Client: The target is bacterial small ribosomal subunit protein bS16: MVVIRMARGGAKKRPFYHIVVADSRSRRDGRFIERLGFYNPIGAVAELRIDKERAAYWLSQGAQPSDTVAGFLKKEGVSKTGVASV

The starting nanobody is: EVQLVESGGGLVQPGRSLTLSCAASGFTVSTYIMGWYRQAPGKQRELVAAIIDDATFYIDSVRGRFTISRDNAKNSIYLQMNSLRPEDTALYYCARKDLISGTGRLEHYWGQGTQVTVSS

Co-folded model of the target and the binder:
């Protein structure tokens, strides 16, 4: 099953989260099919970015987002049918 | 109504432990980025730990000593604080992080905070 989830990455000092498309059987922080974006919990302003068009494509292919990623996609108007204005 | 209620703070000696609790209502904690922040007098509020789905994050000064966890049945998050030091003295806040649509930035919903004082 293909999923869209957060995976810990970054350097050994400062964790950084990638938002990735992966096989659900893969290790959370291992191999992935495509990187859609990131979440940076530290810095002057906490920042989250996601490629909405690629996310919509993977949703249309049946990818299952994690609970948190699904919430972000809904808030940004992303569904399997495309990207709506929010 | 969204509410976050922290508890479990207190006065403790260095080297001791405390568990902070944050009970949430008006939303489901498992669908949000949740975090613990702290603010010492005269300083800015700083992130301490966060939980995102099944992933956790800690700042360097607490890694290995503090553990964030979530209990979905109780709609709560916790901060287990071990080996407490005087510099951990602060008002500790539970936070829900919300994406501000279209900006790539997050806003915070805060609780009232619970005081942790580490002193001899």
């Amino acid at each position: 099953m293909v999923v869209i989830r957060m995976a810990r990455g970054g350097a050994k000092k400062r964790p950084f989260y990638h938002i990735v498309v992966a096989d659900s059987r893969s290790r959370r922080d291992g191999r992935f099919i495509e990187r859609l974006g990131f979440y940076n919990p530290i810095g002057a302003v906490a920042e989250l970015r996601i490629d909405k068009e690629r996310a919509a494509y993977w949703l249309s292919q049946g990818a299952q987002p994690s609970d948190t990623v699904a919430g972000f996609l809904k808030k940004e108007g992303v569904s399997k049918t495309g990207v709506a204005s929010v | 109504e969204v509410q976050l209620v922290e508890s479990g703070g207190g006065l403790v000696q260095p080297g001791r432990s405390l568990t902070l609790s944050c009970a949430a209502s008006g939303f489901t904690v498992s669908t949000y980025i949740m975090g613990w922040y702290r603010q010492a007098p005269g300083k800015q509020r700083e992130l301490v730990a966060a939980i995102i789905d099944d992933a956790t994050f800690y700042i360097d000064s607490v890694r290995g000593r503090f553990t964030i966890s979530r209990d979905n049945a109780k709609n709560s998050i916790y901060l287990q604080m071990n080996s407490l030091r005087p510099e951990d003295t602060a008002l500790y806040y539970c936070a829900r992080k919300d994406l501000i649509s279209g900006t790539g930035r997050l806003e915070h919903y805060w609780g009232q905070g619970t005081q942790v004082t580490v002193s001899s």

Consultant: However believable, the structures and binding effects here are computed predictions, not measurements.

Client: Numbering each chain sequentially, what do T31D and G102A do together in the nanobody?

Consultant: Predicted affinity falls sharply. Originally, T31 in CDR1 grazes target D67 and T68, and G102 in CDR3 hydrogen-bonds through its backbone to target E76. The mutant has no reliable pose. Charge repulsion or the loss of a flexible glycine could be responsible, but the effects cannot be separated.

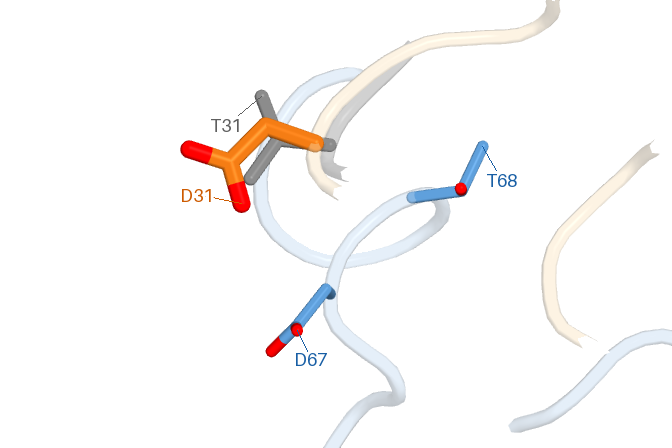
T31D is overlaid on the earlier pose, with the old side chain gray, the new one orange, and target D67 and T68 blue. In every panel, a dashed line is a polar contact in that particular model; the text counts only contacts that most of the models share.

Client: What about F57Y in CDR2?

Consultant: It is a poorer predicted binder than the starting design. F57 rests against target P15, Y17, P41 and I42. Tyrosine adds only a hydroxyl, which may be awkward to accommodate there, though no dependable pose shows why.

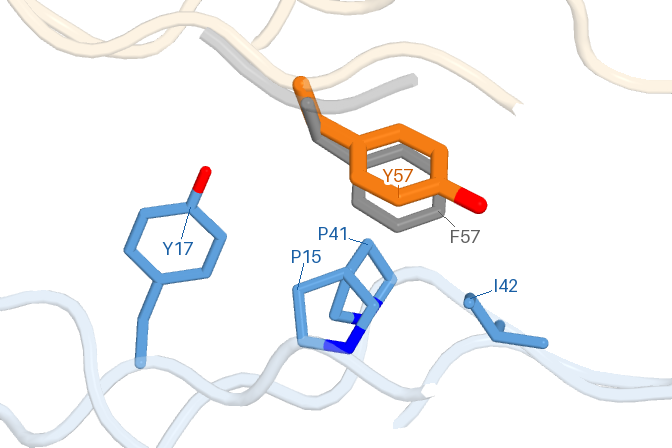
F57Y is shown with target P15, Y17, P41 and I42.

Client: And A55L, in the same loop?

Consultant: Predicted affinity rises, making this mutant the incumbent. Alanine touches only Y17 on the target, whereas leucine also reaches M6 and R28. The longer hydrophobic side chain probably fills space that alanine leaves empty.

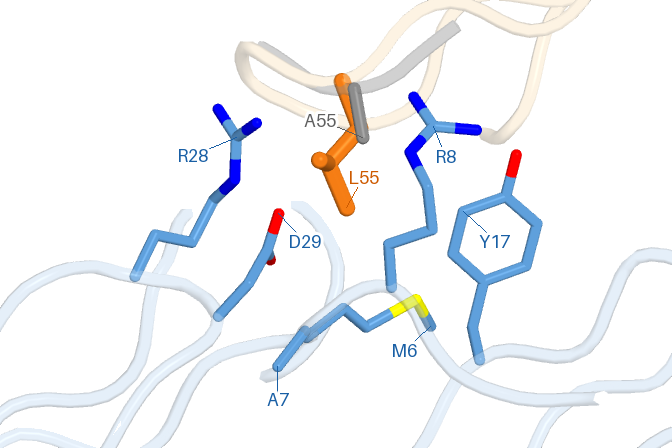
A55L appears among target M6, Y17 and R28.

Client: With L55 kept, how does S30D fare?

Consultant: It underperforms in silico. S30 in CDR1 lies at the fringe of target D67 and T68. Aspartate puts a negative charge close to D67, so repulsion is the likely cost.

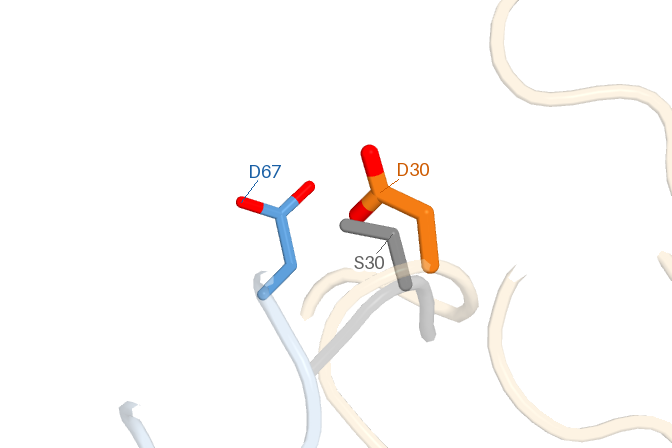
S30D is drawn beside target D67.

Client: What happens with I33F in CDR1?

Consultant: By the model, it is far less likely to bind. I33 nestles against target Y39 and F72, while the mutant cannot be placed with confidence. A rigid ring may be too bulky beside those aromatics.

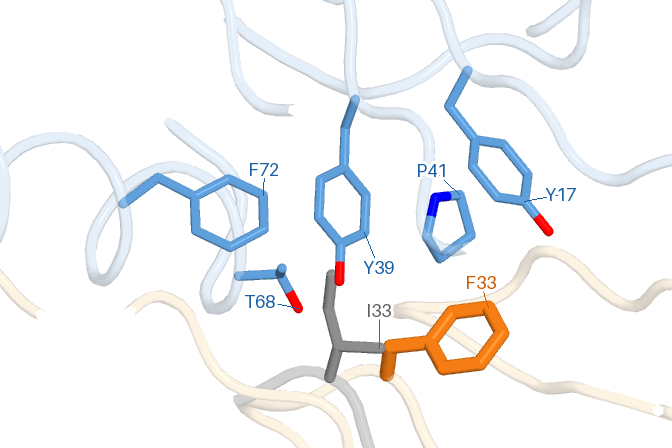
I33F is shown with target Y39, T68 and F72.

Client: How about Y32L together with D54P?

Consultant: The pair badly underperforms the incumbent in silico. Y32 in CDR1 only brushes target T68, but D54 in CDR2 forms a salt bridge with target R28. Proline removes that charge and constrains the backbone. Without a trustworthy pose or separate mutants, neither mutation can take the blame.

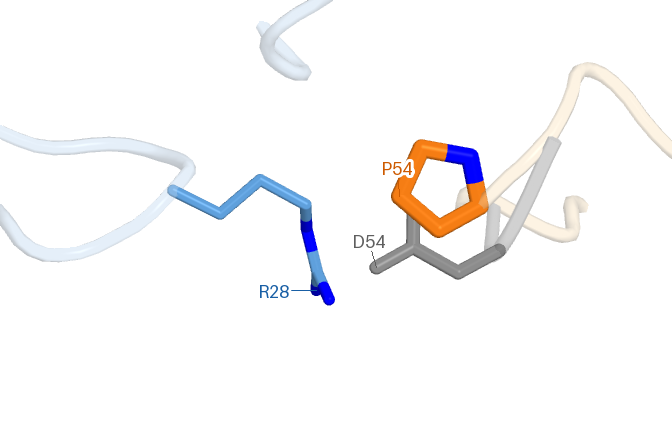
D54P appears beside target R28.

Client: What does G102K do?

Consultant: Predicted affinity drops steeply. G102 makes a backbone hydrogen bond to target E76, and no convincing pose emerges with lysine. The loop may need glycine's small size or backbone freedom, which would also fit the earlier mutant containing G102A.

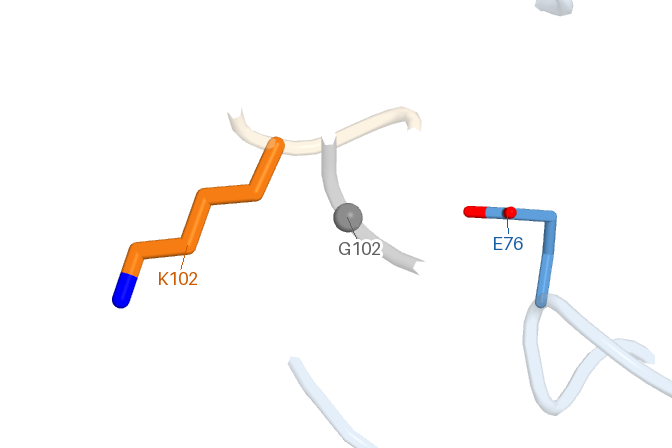
G102K is drawn with target E76.

Client: And S101I, next door?

Consultant: This is a much poorer predicted binder. S101 hydrogen-bonds to the backbone of target K75. Isoleucine replaces its hydroxyl with branched bulk that may crowd the loop, although the mutant's placement is uncertain.

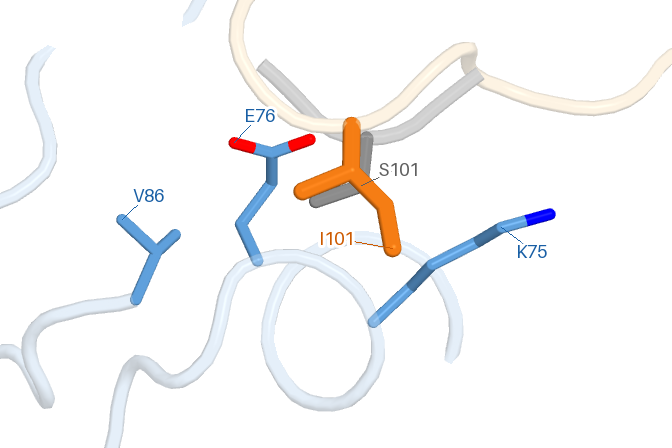
S101I is shown near target K75, E76 and V86.

Client: How does S101Y compare with the incumbent?

Consultant: Predicted affinity falls. Tyrosine trades serine's hydrogen bond for packing against target K75, E76 and V86. Meanwhile, binder L99 loses its packing with target K75, and binder L106 with target E47, suggesting that the ring unsettles the rest of CDR3.

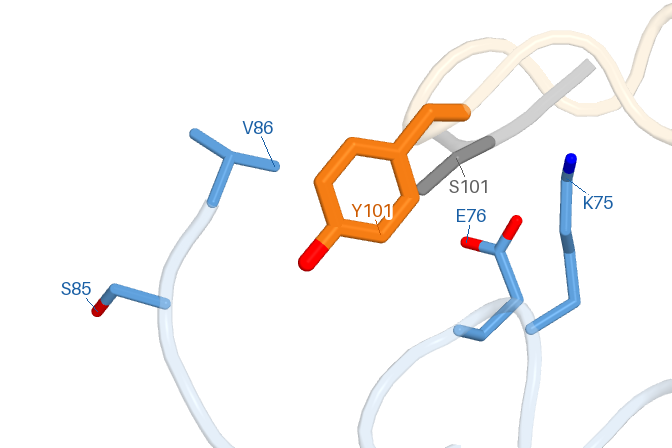
S101Y appears with target K75, E76, S85 and V86.

Client: What about D53L in CDR2?

Consultant: Binding becomes far less likely, by the model. D53 hydrogen-bonds to target S66 and T68, including the T68 backbone. Leucine's side chain can make none of these bonds, which plausibly explains why no reliable pose remains.

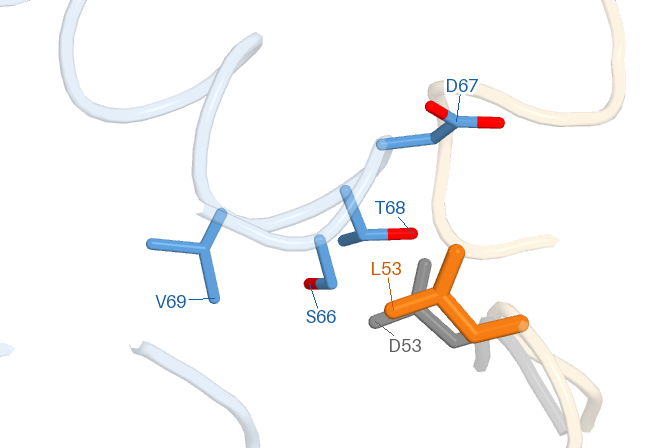
D53L is overlaid on the earlier pose beside target S66, D67, T68 and V69.

Client: What comes of F57D?

Consultant: It outperforms in silico and joins A55L in the incumbent. In the L55 design, F57 packs against only target P15. Aspartate keeps that contact and adds a salt bridge to target R8 and a hydrogen bond to target Y17. Binder D60 also gains contact with target K13. An acidic group seems to suit this basic patch.

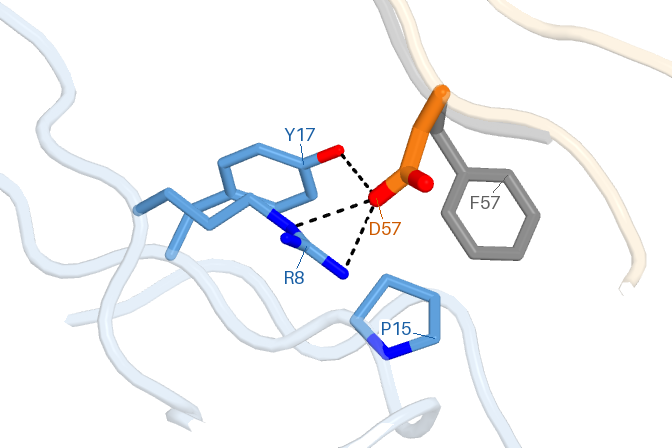
F57D is shown with target R8, P15 and Y17.

Client: And D57S from there?

Consultant: That makes a poorer predicted binder. Serine retains the target P15 contact and Y17 hydrogen bond but loses the R8 salt bridge. Added packing, including binder L47 against target P41, does not compensate, so the charge appears to matter.

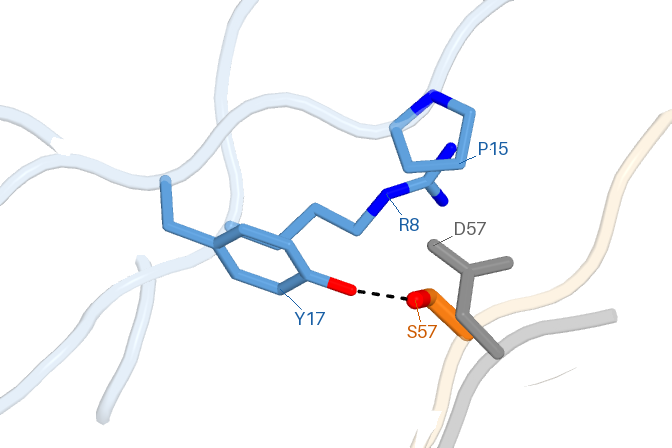
D57S is drawn among target R8, P15 and Y17.

Client: How do K97T and S101A fare together in CDR3?

Consultant: Predicted affinity rises, and both enter the incumbent. K97 hydrogen-bonds to target Y39, which threonine merely grazes. A101 exchanges serine's contacts with target K75 for packing against target V86. Binder framework residue L47 gains target P15 and P41, while binder D54 loses its salt bridge to target R28. These mixed changes do not clearly explain the gain, and neither mutation earns separate credit.

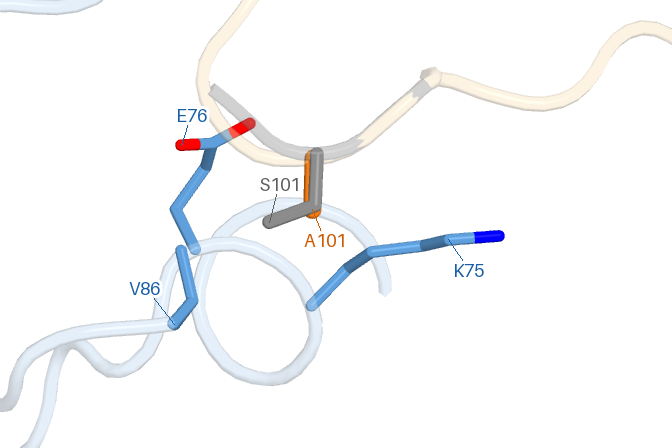
S101A appears near target K75, E76 and V86.

Client: What does L99F do in that loop?

Consultant: It underperforms by a wide margin in silico. Both residues contact target F72 and E76 and make a backbone hydrogen bond to K75, but phenylalanine packs against target K75 in place of L48. Binder L106 loses target L48 too. Despite gains elsewhere, the ring seems to spoil a close hydrophobic fit.

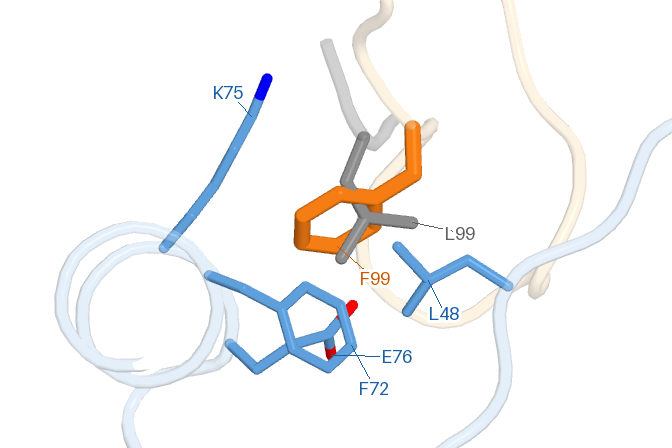
L99F is shown with target L48, F72, K75 and E76.

Client: And A101K?

Consultant: The model makes it less likely to bind. Lysine touches target V86 as alanine does, but the backbone hydrogen bond from binder L99 to target K75 disappears. As with isoleucine and tyrosine, a larger residue here may disturb the loop.

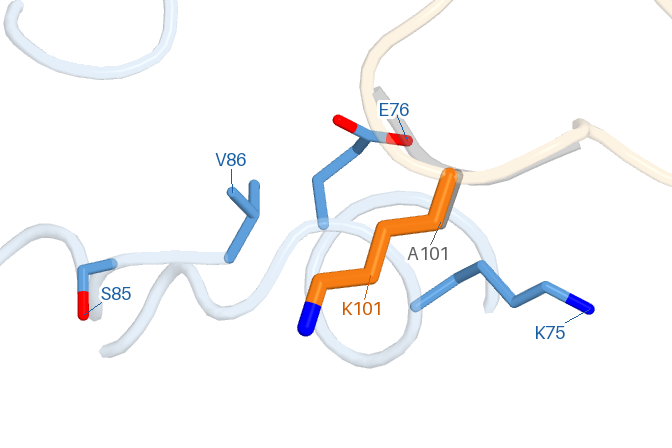
A101K is drawn beside target K75, E76, S85 and V86.

Client: What about combining T31D and D57F?

Consultant: Predicted affinity plunges. In the incumbent, T31 lies against target D67, and D57 against target R8 and P15. The mutant has no credible pose. It adds an acid near an acid and removes one near a base, so either mutation could hurt.

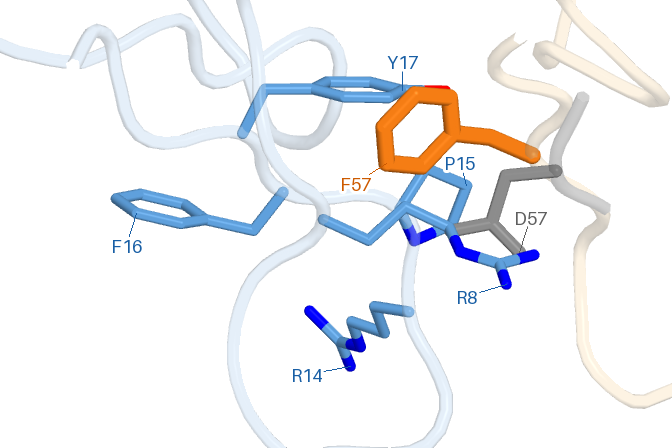
D57F is overlaid on the earlier pose with target R8, P15 and Y17.

Client: How does T103S in CDR3 fare?

Consultant: Predicted affinity is essentially unchanged, so the incumbent stays. T103 makes a backbone hydrogen bond to target R49, while serine has no persistent target contact. Binder I52 gains contact with target M6, so the lost bond may be either minor or offset.

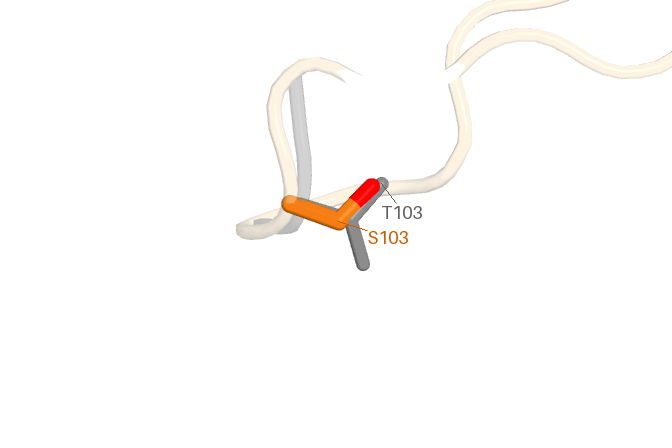
T103S is shown with no target residue near enough to draw.

Client: And L55F?

Consultant: It is a poorer predicted binder. Phenylalanine keeps target M6, Y17 and R28 and swaps A7 for R8. Some polar contacts appear elsewhere, but binder L47 loses target P15, P41 and I42. Leucine may be large enough to fill this site without shifting the framework away.

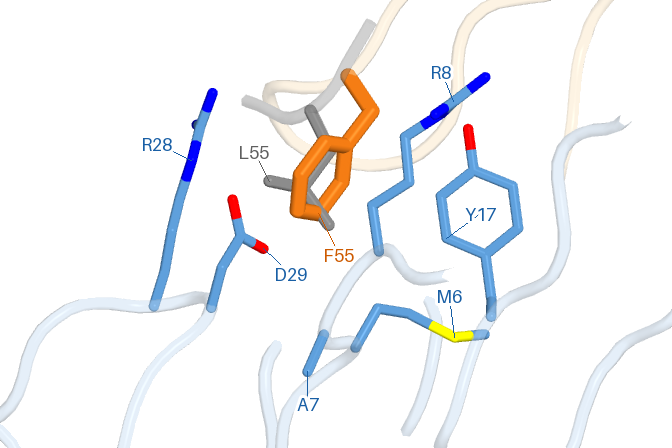
L55F appears among target M6, A7, R8, Y17 and R28.

Client: Which design is best overall?

Consultant: The one carrying A55L, F57D, K97T and S101A, a far better predicted binder than the start: EVQLVESGGGLVQPGRSLTLSCAASGFTVSTYIMGWYRQAPGKQRELVAAIIDDLTDYIDSVRGRFTISRDNAKNSIYLQMNSLRPEDTALYYCARTDLIAGTGRLEHYWGQGTQVTVSS

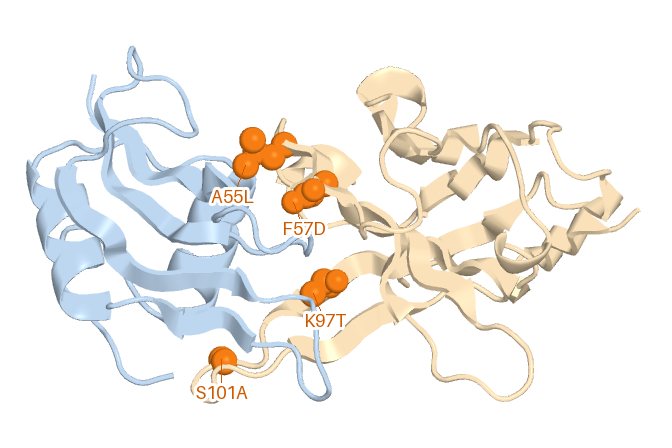
The whole final complex shows the target in pale blue, the binder in pale orange, and side chains that differ from the start as orange spheres.

Client: What does this target want from a binder?

Consultant: The predictions favor medium-sized aliphatic side chains on its hydrophobic patches: binder I33 against target Y39 and F72, binder L55 against target M6 and Y17, and binder L99 against target L48 and F72. Phenylalanine lowers predicted affinity at all three. Binder L47, I52 and L106 also supply packing, though no mutant tests them.

Among the binder's polar residues, the model favors D53 for hydrogen bonds to target S66 and T68, and aspartate at 57 near target R8, although the final pose shows packing there rather than a salt bridge. CDR3 makes backbone hydrogen bonds to target L48, R49, K75 and E76, and seems to do best with a small residue at 101 and glycine at 102.

The predictions argue against negative charge near target D67, a hydrophobic replacement for binder D53, and bulk at binder 101 or 102. A larger side chain appears to help only when it fills available space without costing other residues their contacts.